A binder for this site on a Pseudomonas phage head protein has a mixed surface to satisfy. The helices offer greasy leucines and a tryptophan with charged residues among them, while the neighboring loop exposes backbone and polar side chains that can take hydrogen bonds.

The target sequence: MQSPPCRRWLASHDPFWPRIDLTTLRHALDLCPSVSDVRLELATRVAVDHVAQDLAHWRKVLREQGYRYLEDLPVATDKQPGLACTYLRAVQVQTRQLLQRGFDSAAEVSHE

The starting design, a 112-residue nanobody: EVQLVESGGGLVQAGGSLRLSCVASGITNSLSIAAWYRQPPGNERDWVATIWGRYTNYADSVKGRFTVSRDNAKNTLYLQMNSLEPEDTATYYCWDSINRIWGQGTLVTVSS

Predicted structure:
Amino acid sequence: MQSPPCRRWLASHDPFWPRIDLTTLRHALDLCPSVSDVRLELATRVAVDHVAQDLAHWRKVLREQGYRYLEDLPVATDKQPGLACTYLRAVQVQTRQLLQRGFDSAAEVSHE
Amino acid sequence: EVQLVESGGGLVQAGGSLRLSCVASGITNSLSIAAWYRQPPGNERDWVATIWGRYTNYADSVKGRFTVSRDNAKNTLYLQMNSLEPEDTATYYCWDSINRIWGQGTLVTVSS
């Protein structure tokens, strides 16, 4: 078994948003082994950036209410997912869509 | 002051459909981040669905059958419920996550 990838967690630029556990995400997406860790990380970065930008207005509103982290918001009941779960689901859905489009950036295998 | 009023509940036979509405009155941005919950008779209030911008998340028990949506112009939250089952019998509540208030509830009864 080779070493795990060097990055398990993916953070947004703004610490308000929860980090994404790439190991959990891979399992949730049930990805073919041919999808490399690098490809998953890149797709997830794109997804995180899109979701965070789409929700930036609401981030400002919630910060004005005194929440530094999305995970700090109280849930409506103690047995229900908070808004962090909705954010994580949104990232998951966006990442799946990026990977399913046959990510034509096969050329995006990035010449770095 | 923000006030939430649910409507659209009633008696329906299994396999049927209902659309619930939740109208917010008062301040702007009501229901901008919102959810539906339900409380079956004699049970705790359970999360059903959340909407945040264009992103949605659903409890496993309702995925594929229920759809949450919002009409910004009418400041109204909707829950379209299809393929109803007797287990869906509950009082349904809307929740405004920004203002942290509940509606008064609307009763849905699904008969065999």
């Amino acid at each position: 078994m080779q070493s795990p990838p060097c990055r398990r967690w993916l953070a947004s630029h703004d610490p308000f948003w929860p980090r994404i556990d790439l190991t959990t995400l891979r399992h949730a997406l049930d990805l073919c082994p041919s999808v490399s860790d690098v490809r998953l990380e890149l797709a997830t970065r794109v997804a995180v950036d899109h979701v965070a930008q789409d929700l930036a207005h609401w981030r400002k509103v919630l910060r004005e209410q005194g929440y530094r982290y999305l995970e700090d918001l109280p849930v409506a009941t103690d047995k229900q997912p908070g808004l962090a779960c909705t954010y994580l689901r949104a990232v998951q859905v966006q990442t799946r869509q990026l990977l399913q489009r046959g990510f034509d950036s096969a050329a995006e295998v990035s010449h770095e | 002051e923000v006030q939430l009023v649910e409507s659209g509940g009633g008696l329906v036979q299994a396999g049927g459909s209902l659309r619930l509405s939740c109208v917010a009155s008062g301040i702007t941005n009501s229901l901008s981040i919102a959810a539906w919950y339900r409380q079956p008779p004699g049970n705790e209030r359970d999360w059903v669905a959340t909407i945040w911008g264009r992103y949605t998340n659903y409890a496993d028990s309702v995925k594929g059958r229920f759809t949450v949506s919002r009409d910004n112009a009418k400041n109204t939250l909707y829950l379209q419920m299809n393929s109803l089952e007797p287990e869906d019998t509950a009082t349904y509540y809307c929740w405004d996550s920004i203002n942290r208030i509940w509606g008064q509830g609307t009763l849905v009864t699904v008969s065999s």

Numbering runs sequentially along each chain, not by an antibody scheme, and every substitution is in the nanobody. All structures and outcomes come from comparing computed models, not from measurement.

## Mutant 1

Q: Is Trp52Ile + Arg100Met something I'd regret ordering?

A: Not really; predicted binding is about unchanged. In CDR2, Trp52 spans a hydrophobic patch on the target. Isoleucine keeps target Leu55, Leu83 and Thr86 but loses Trp17, Trp58 and Leu70. In CDR3, Met100 trades a hydrogen bond to target Tyr67 for packing on Pro74. New hydrogen bonds from framework Tyr37 to target Thr77 may offset the losses. The starting design remains the current lead.

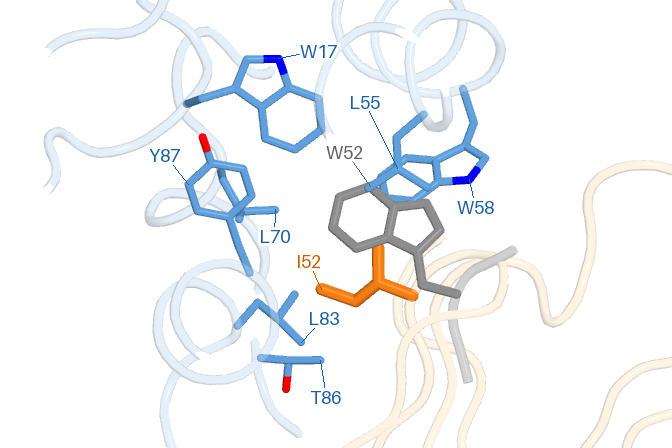
Trp52Ile near target Leu55, Trp58 and Leu83, with the old side chain gray, the new one orange and target residues blue. Here and below, any dashes link polar atoms that lie close in one sampled model; a bond that most other predictions lack is treated as absent in the text.

## Mutant 2

Q: What's Trp52Met + Ile98Pro likely to do to binding?

A: Likely enhance it. Flexible Met52 fits against target Leu55, Leu70, Thr86 and Tyr87. In CDR3, Pro98 leaves target Val61 for Leu62 and Leu73, and its backbone hydrogen bond moves from Gln65 to Tyr67, which Arg100 releases. Nanobody Tyr37 and Thr50 gain hydrogen bonds to target Thr77 and Gln80, respectively. Either substitution could be responsible, and both enter the current lead.

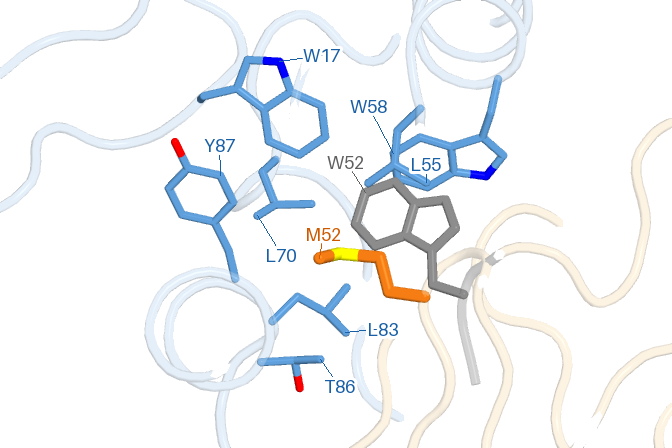
Trp52Met among target Leu55, Leu70, Thr86 and Tyr87.

## Mutant 3

Q: How does Ile33Leu + Arg100Lys fare against the current lead?

A: It is predicted to fare worse. In CDR1, Leu33 keeps target Leu83 and adds Trp58 and Leu73, while Lys100 rests on target Pro74 as arginine did. These contacts don't explain the drop.

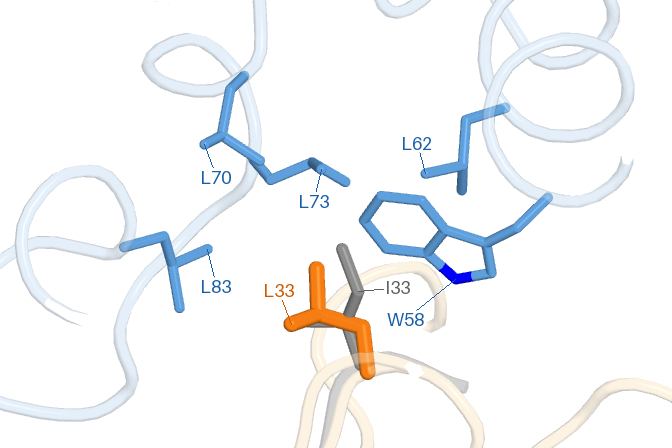
Ile33Leu near target Trp58, Leu73 and Leu83.

## Mutant 4

Q: Real talk, is Met52Leu + Pro98Ile bad news for binding?

A: No, the prediction is neutral. Leu52 keeps methionine's partners except target Leu70. Ile98 touches target Trp58 in place of Leu62, Leu73 and Tyr67, and nanobody Trp95 and Ser97 lose hold of target Pro74. Both positions seem to have some latitude, and the lead stays.

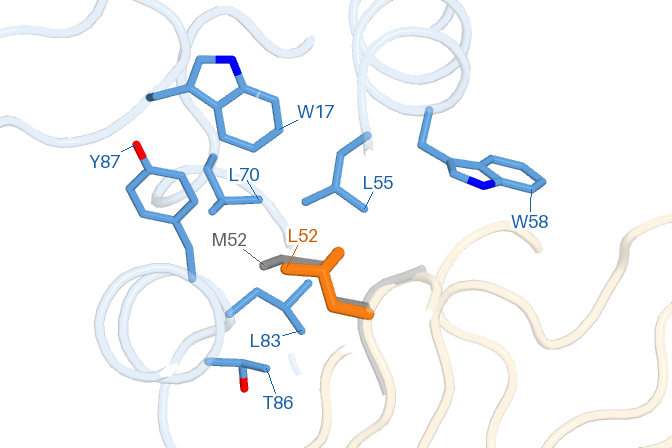
Met52Leu near target Leu55, Leu70 and Tyr87.

## Mutant 5

Q: Does Ile33Leu + Tyr55Val disrupt association with the target?

A: Yes, modelled association weakens. CDR2's Tyr55 lies across target Val51, Asp54, Leu55 and Ala90 and hydrogen-bonds to Asp54; little valine reaches only Ala90. Nanobody Pro98 also loses its bond to target Tyr67. Losing the ring is a plausible cause, but Leu33, again adding target Trp58 and Leu73, has now appeared in two weaker mutants.

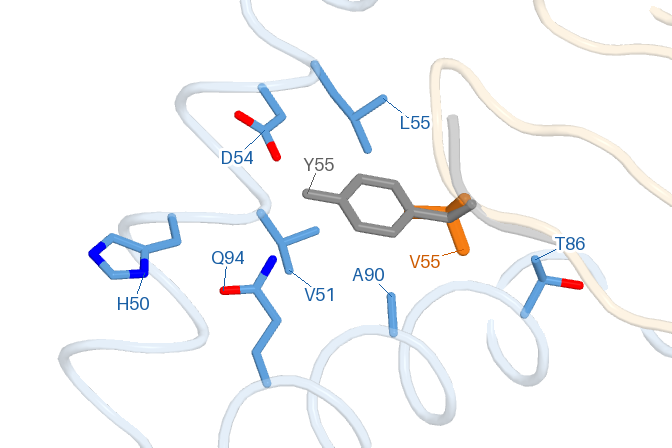
Tyr55Val near target Val51, Asp54, Leu55 and Ala90.

## Mutant 6

Q: Would I regret ordering Thr28Ser + Ser97Arg?

A: Probably; predicted binding gets far worse. CDR1's Thr28 only grazes target Gln65, and serine makes no lasting contact. In CDR3, Arg97 keeps serine's hydrogen bond to the target's Pro74 backbone and adds packing on Leu73, Pro74 and Leu83. But nanobody Tyr37 loses target Thr77, suggesting that the extra bulk displaces the target loop.

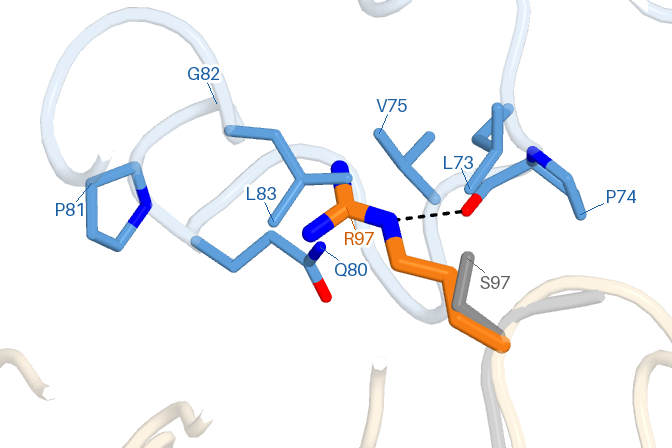
Ser97Arg beside target Leu73, Pro74 and Leu83.

## Mutant 7

Q: What's Thr50Ser + Arg100Asp likely to do to binding?

A: Likely diminish it. CDR2's Ser50 drops threonine's hydrogen bond to target Gln80 and merely brushes Thr86. Asp100 still touches target Pro74, with the charge reversed. Nanobody Tyr37 again loses target Thr77, so a loosened grip on the loop may be the cost.

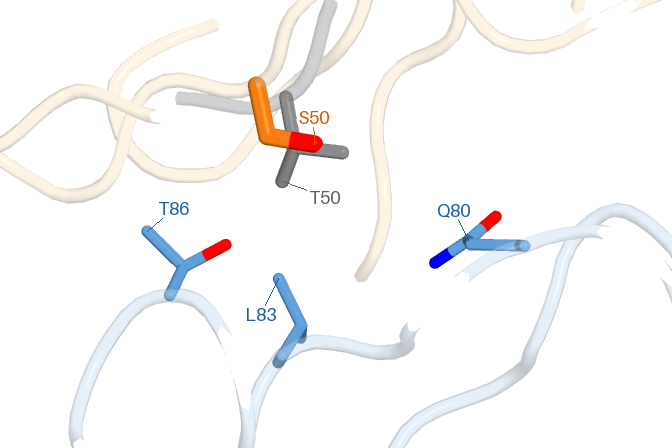
Thr50Ser near target Gln80 and Thr86.

## Mutant 8

Q: How does Ser32Leu + Tyr55Phe compare with the current lead?

A: About equally, by prediction. CDR1's Leu32 keeps target Trp58 and adds Leu55. Phe55 retains target Val51, Asp54 and Ala90, but loses Leu55 and the hydrogen bond to Asp54. Either the hydroxyl is dispensable or Leu32 compensates. Neither is carried forward.

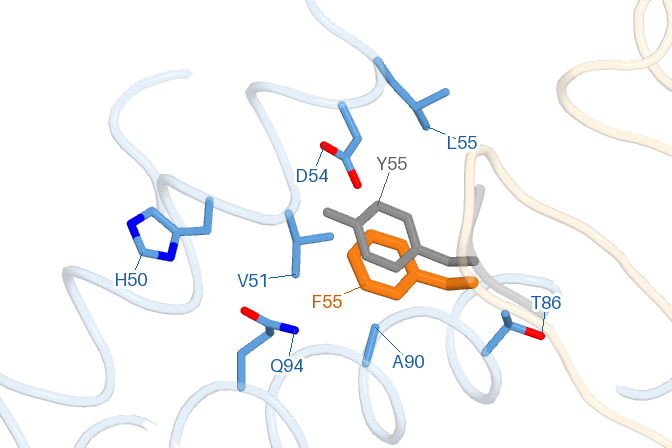
Tyr55Phe against target Val51, Asp54 and Ala90.

## Mutant 9

Q: Is Asn57Asp + Ser97His bad news for binding?

A: Yes, computed binding suffers. CDR2's Asp57 turns a hydrogen bond with target Arg89 into a salt bridge but leaves Thr86. His97 keeps the bond to target Pro74 and adds Val75, Gln80 and Leu83. Meanwhile nanobody Tyr37 loses a bond to target Thr77 and Trp95 slips off Pro74, which again hints at crowding.

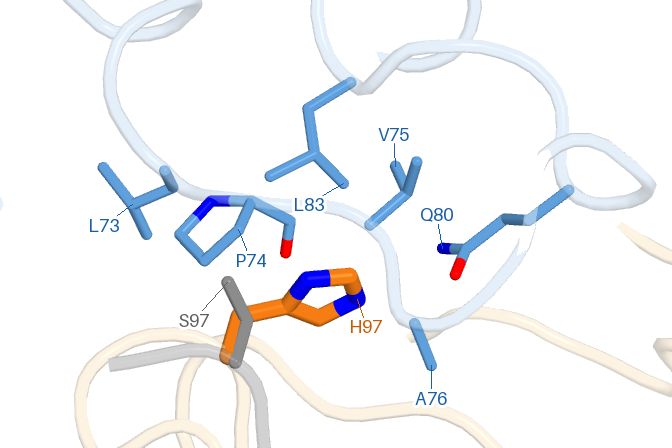
Ser97His near target Pro74, Val75, Gln80 and Leu83.

## Mutant 10

Q: Does Ala35Thr + Ser97Leu disrupt association?

A: Yes, predicted association declines. CDR1's Thr35 hydrogen-bonds to target Gln80, which alanine hardly reached, but nanobody Thr50 loses its own bond there. Leu97 packs against target Leu73 and Pro74 without serine's hydrogen bond, and Tyr37's bonds to target Thr77 disappear. The added packing seems a poor trade for these polar contacts.

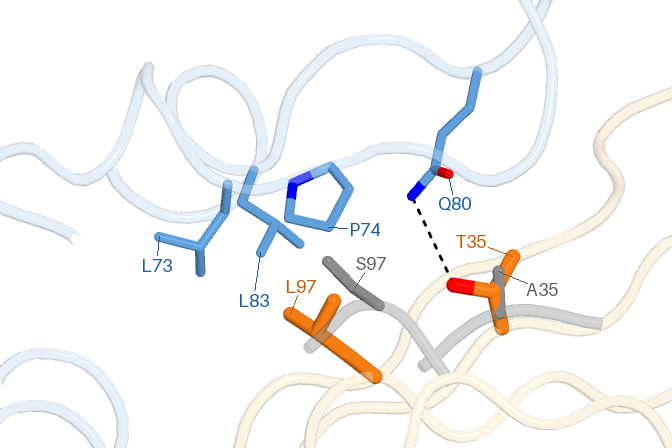
Ser97Leu + Ala35Thr near target Leu73, Pro74 and Gln80.

## Mutant 11

Q: Is Ile33Ser + Pro98Gln an order I'd regret?

A: Not really; expected binding is about the same. Ser33 touches target Trp58 instead of Leu83. Gln98 gives up proline's contacts and only skims target Val61 and Gln65, while nanobody Trp95 and Ser97 release target Pro74. The contacts don't explain why this costs so little. The lead is unchanged.

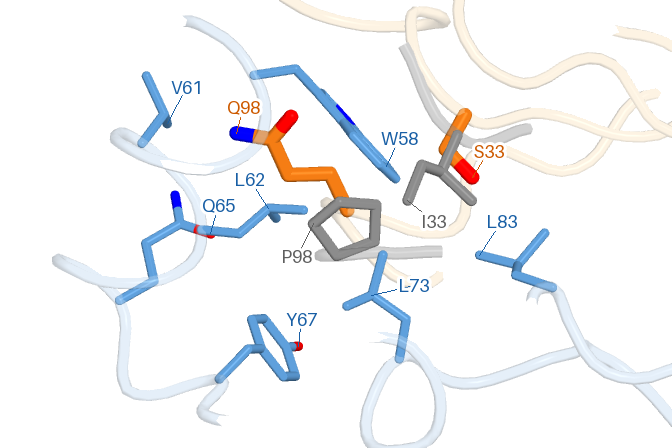
Pro98Gln + Ile33Ser near target Trp58, Val61, Gln65 and Leu83.

## Mutant 12

Q: What's Arg54Pro + Asn57Glu likely to do to binding?

A: Likely strengthen it. In CDR2, Pro54 replaces a salt bridge to target Asp54 with simple packing. Glu57 lies against target Pro81 and Arg89, hydrogen-bonding to Thr86 instead of Arg89. Nanobody Tyr37 swaps its bond to the target's Thr77 side chain for one to the Ala76 backbone. Proline may stiffen CDR2, and glutamate's charge may suit the nearby arginine, though neither is tested alone. Both join the current lead.

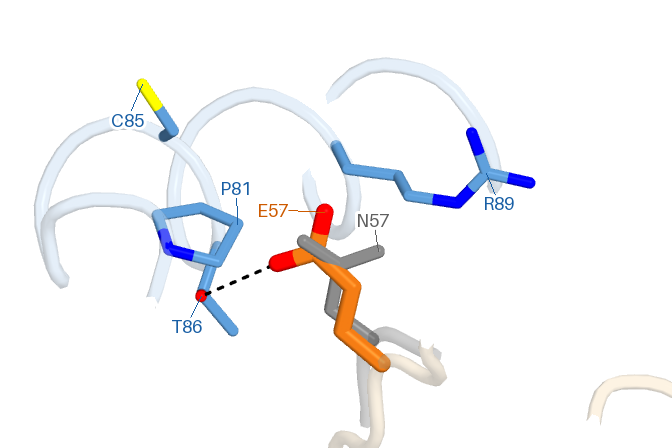
Asn57Glu near target Pro81, Thr86 and Arg89.

## Mutant 13

Q: How does Tyr55Phe + Arg100Lys fare against the current lead?

A: Worse, in the model. Phe55 keeps tyrosine's packing but cannot hydrogen-bond to target Asp54, and Lys100 stays on target Pro74. The hydroxyl may matter without Leu32 alongside, but Lys100 also featured in weaker mutant 3, so the cause is unresolved.

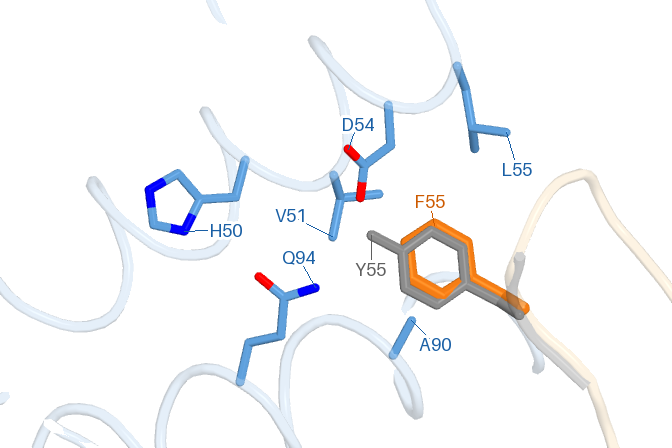
Tyr55Phe beside target Val51, Asp54, Leu55 and Ala90.

## Mutant 14

Q: Real talk, is Ile33Lys + Gly53Asp bad news?

A: Yes, predicted binding falls sharply, and the model finds no reliable placement, so the new contacts are unknown. In the lead, Ile33 touches target Leu83 and CDR2's Gly53 sits lightly by target Leu55 and Trp58. Burying charges against these greasy residues would plausibly be costly.

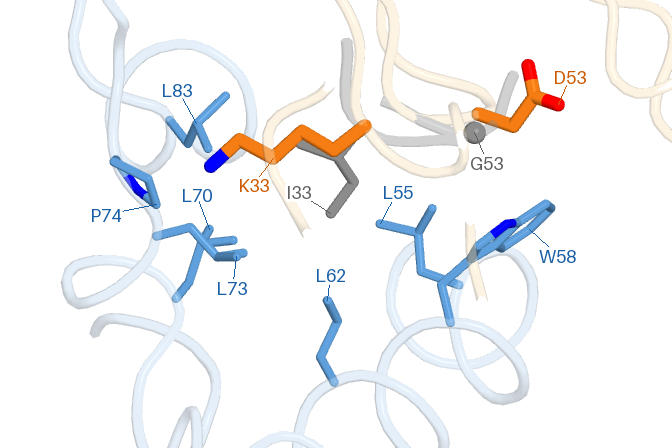
Ile33Lys + Gly53Asp laid onto the earlier design's pose, near target Leu55, Trp58 and Leu83.

## Mutant 15

Q: Does Pro54Arg + Ser97Phe disrupt association?

A: Yes, severely, according to the prediction. Arg54 restores the salt bridge to target Asp54. Phe97 presses on target Leu73, Pro74, Val75, Gln80 and Leu83 but loses serine's hydrogen bond, and nanobody Tyr37 loses its bonds to the target's Ala76 and Thr77 backbone. Earlier leads carried Arg54, so phenylalanine is the likelier culprit.

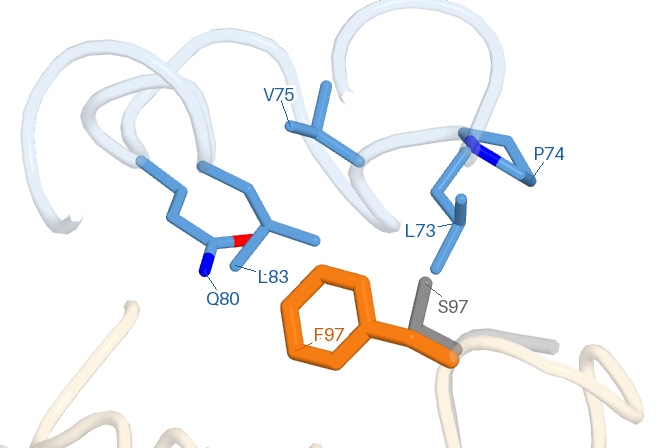
Ser97Phe among target Leu73, Pro74, Val75, Gln80 and Leu83.

## Mutant 16

Q: Would I regret ordering Gly53Tyr + Ser97Phe?

A: Probably; modelled binding is much worse. Tyr53 gains a backbone hydrogen bond to target Trp58. Phe97 again trades serine's bond for packing, here on target Pro74 and Leu83. Tyr37's bonds to the target backbone vanish, as does the salt bridge from framework Asp46 to target Lys79. This fits crowding at position 97, though Tyr53 may contribute.

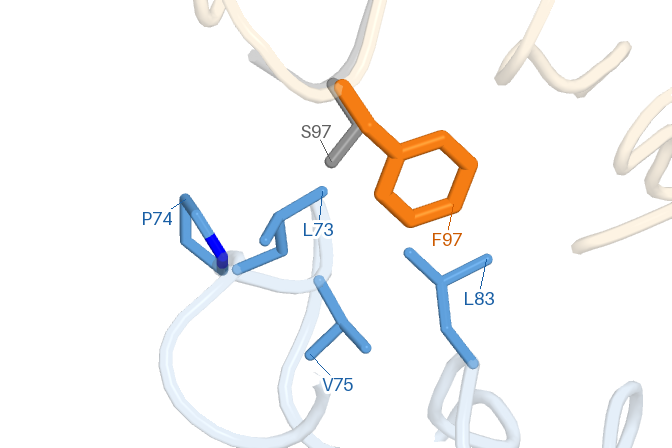
Ser97Phe near target Pro74 and Leu83.

## What this target wants

The best design is mutant 12, which carries Trp52Met + Arg54Pro + Asn57Glu + Ile98Pro. It has a confidently modelled interface and is predicted to bind better than the start.

Its sequence: EVQLVESGGGLVQAGGSLRLSCVASGITNSLSIAAWYRQPPGNERDWVATIMGPYTEYADSVKGRFTVSRDNAKNTLYLQMNSLEPEDTATYYCWDSPNRIWGQGTLVTVSS

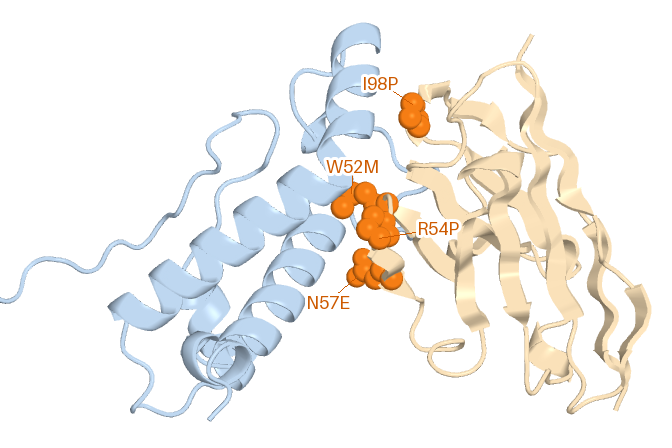
The final complex, with the target pale blue, the nanobody pale orange and side chains that differ from the start as orange spheres.

Because substitutions came in pairs, advice on single positions is inference. Against the helices, the predictions favor a hydrophobic residue at nanobody position 52, methionine in the best design, and tyrosine at 55, whose ring and hydroxyl both engage the target. Pro54 and Glu57 are favored together. Pro98 meets target Leu62 and Leu73, though that position tolerates alternatives.

Along the target loop from Pro74 to Pro81, the predictions favor keeping hydrogen bonds from nanobody Tyr37, Thr50 and Ser97. Nanobody Trp47, Trp95 and Trp102 supply packing, and Glu44 and Asp46 pair with target Lys79.

Above all, they favor leaving Ser97 small: every mutant with a larger residue there adds packing, costs Tyr37 hydrogen bonding and fares worse. They also argue against replacing Gly53, putting leucine or lysine at 33, or putting lysine or aspartate at 100. At this site, extra contacts seem worth little if they unsettle the hold on the target loop.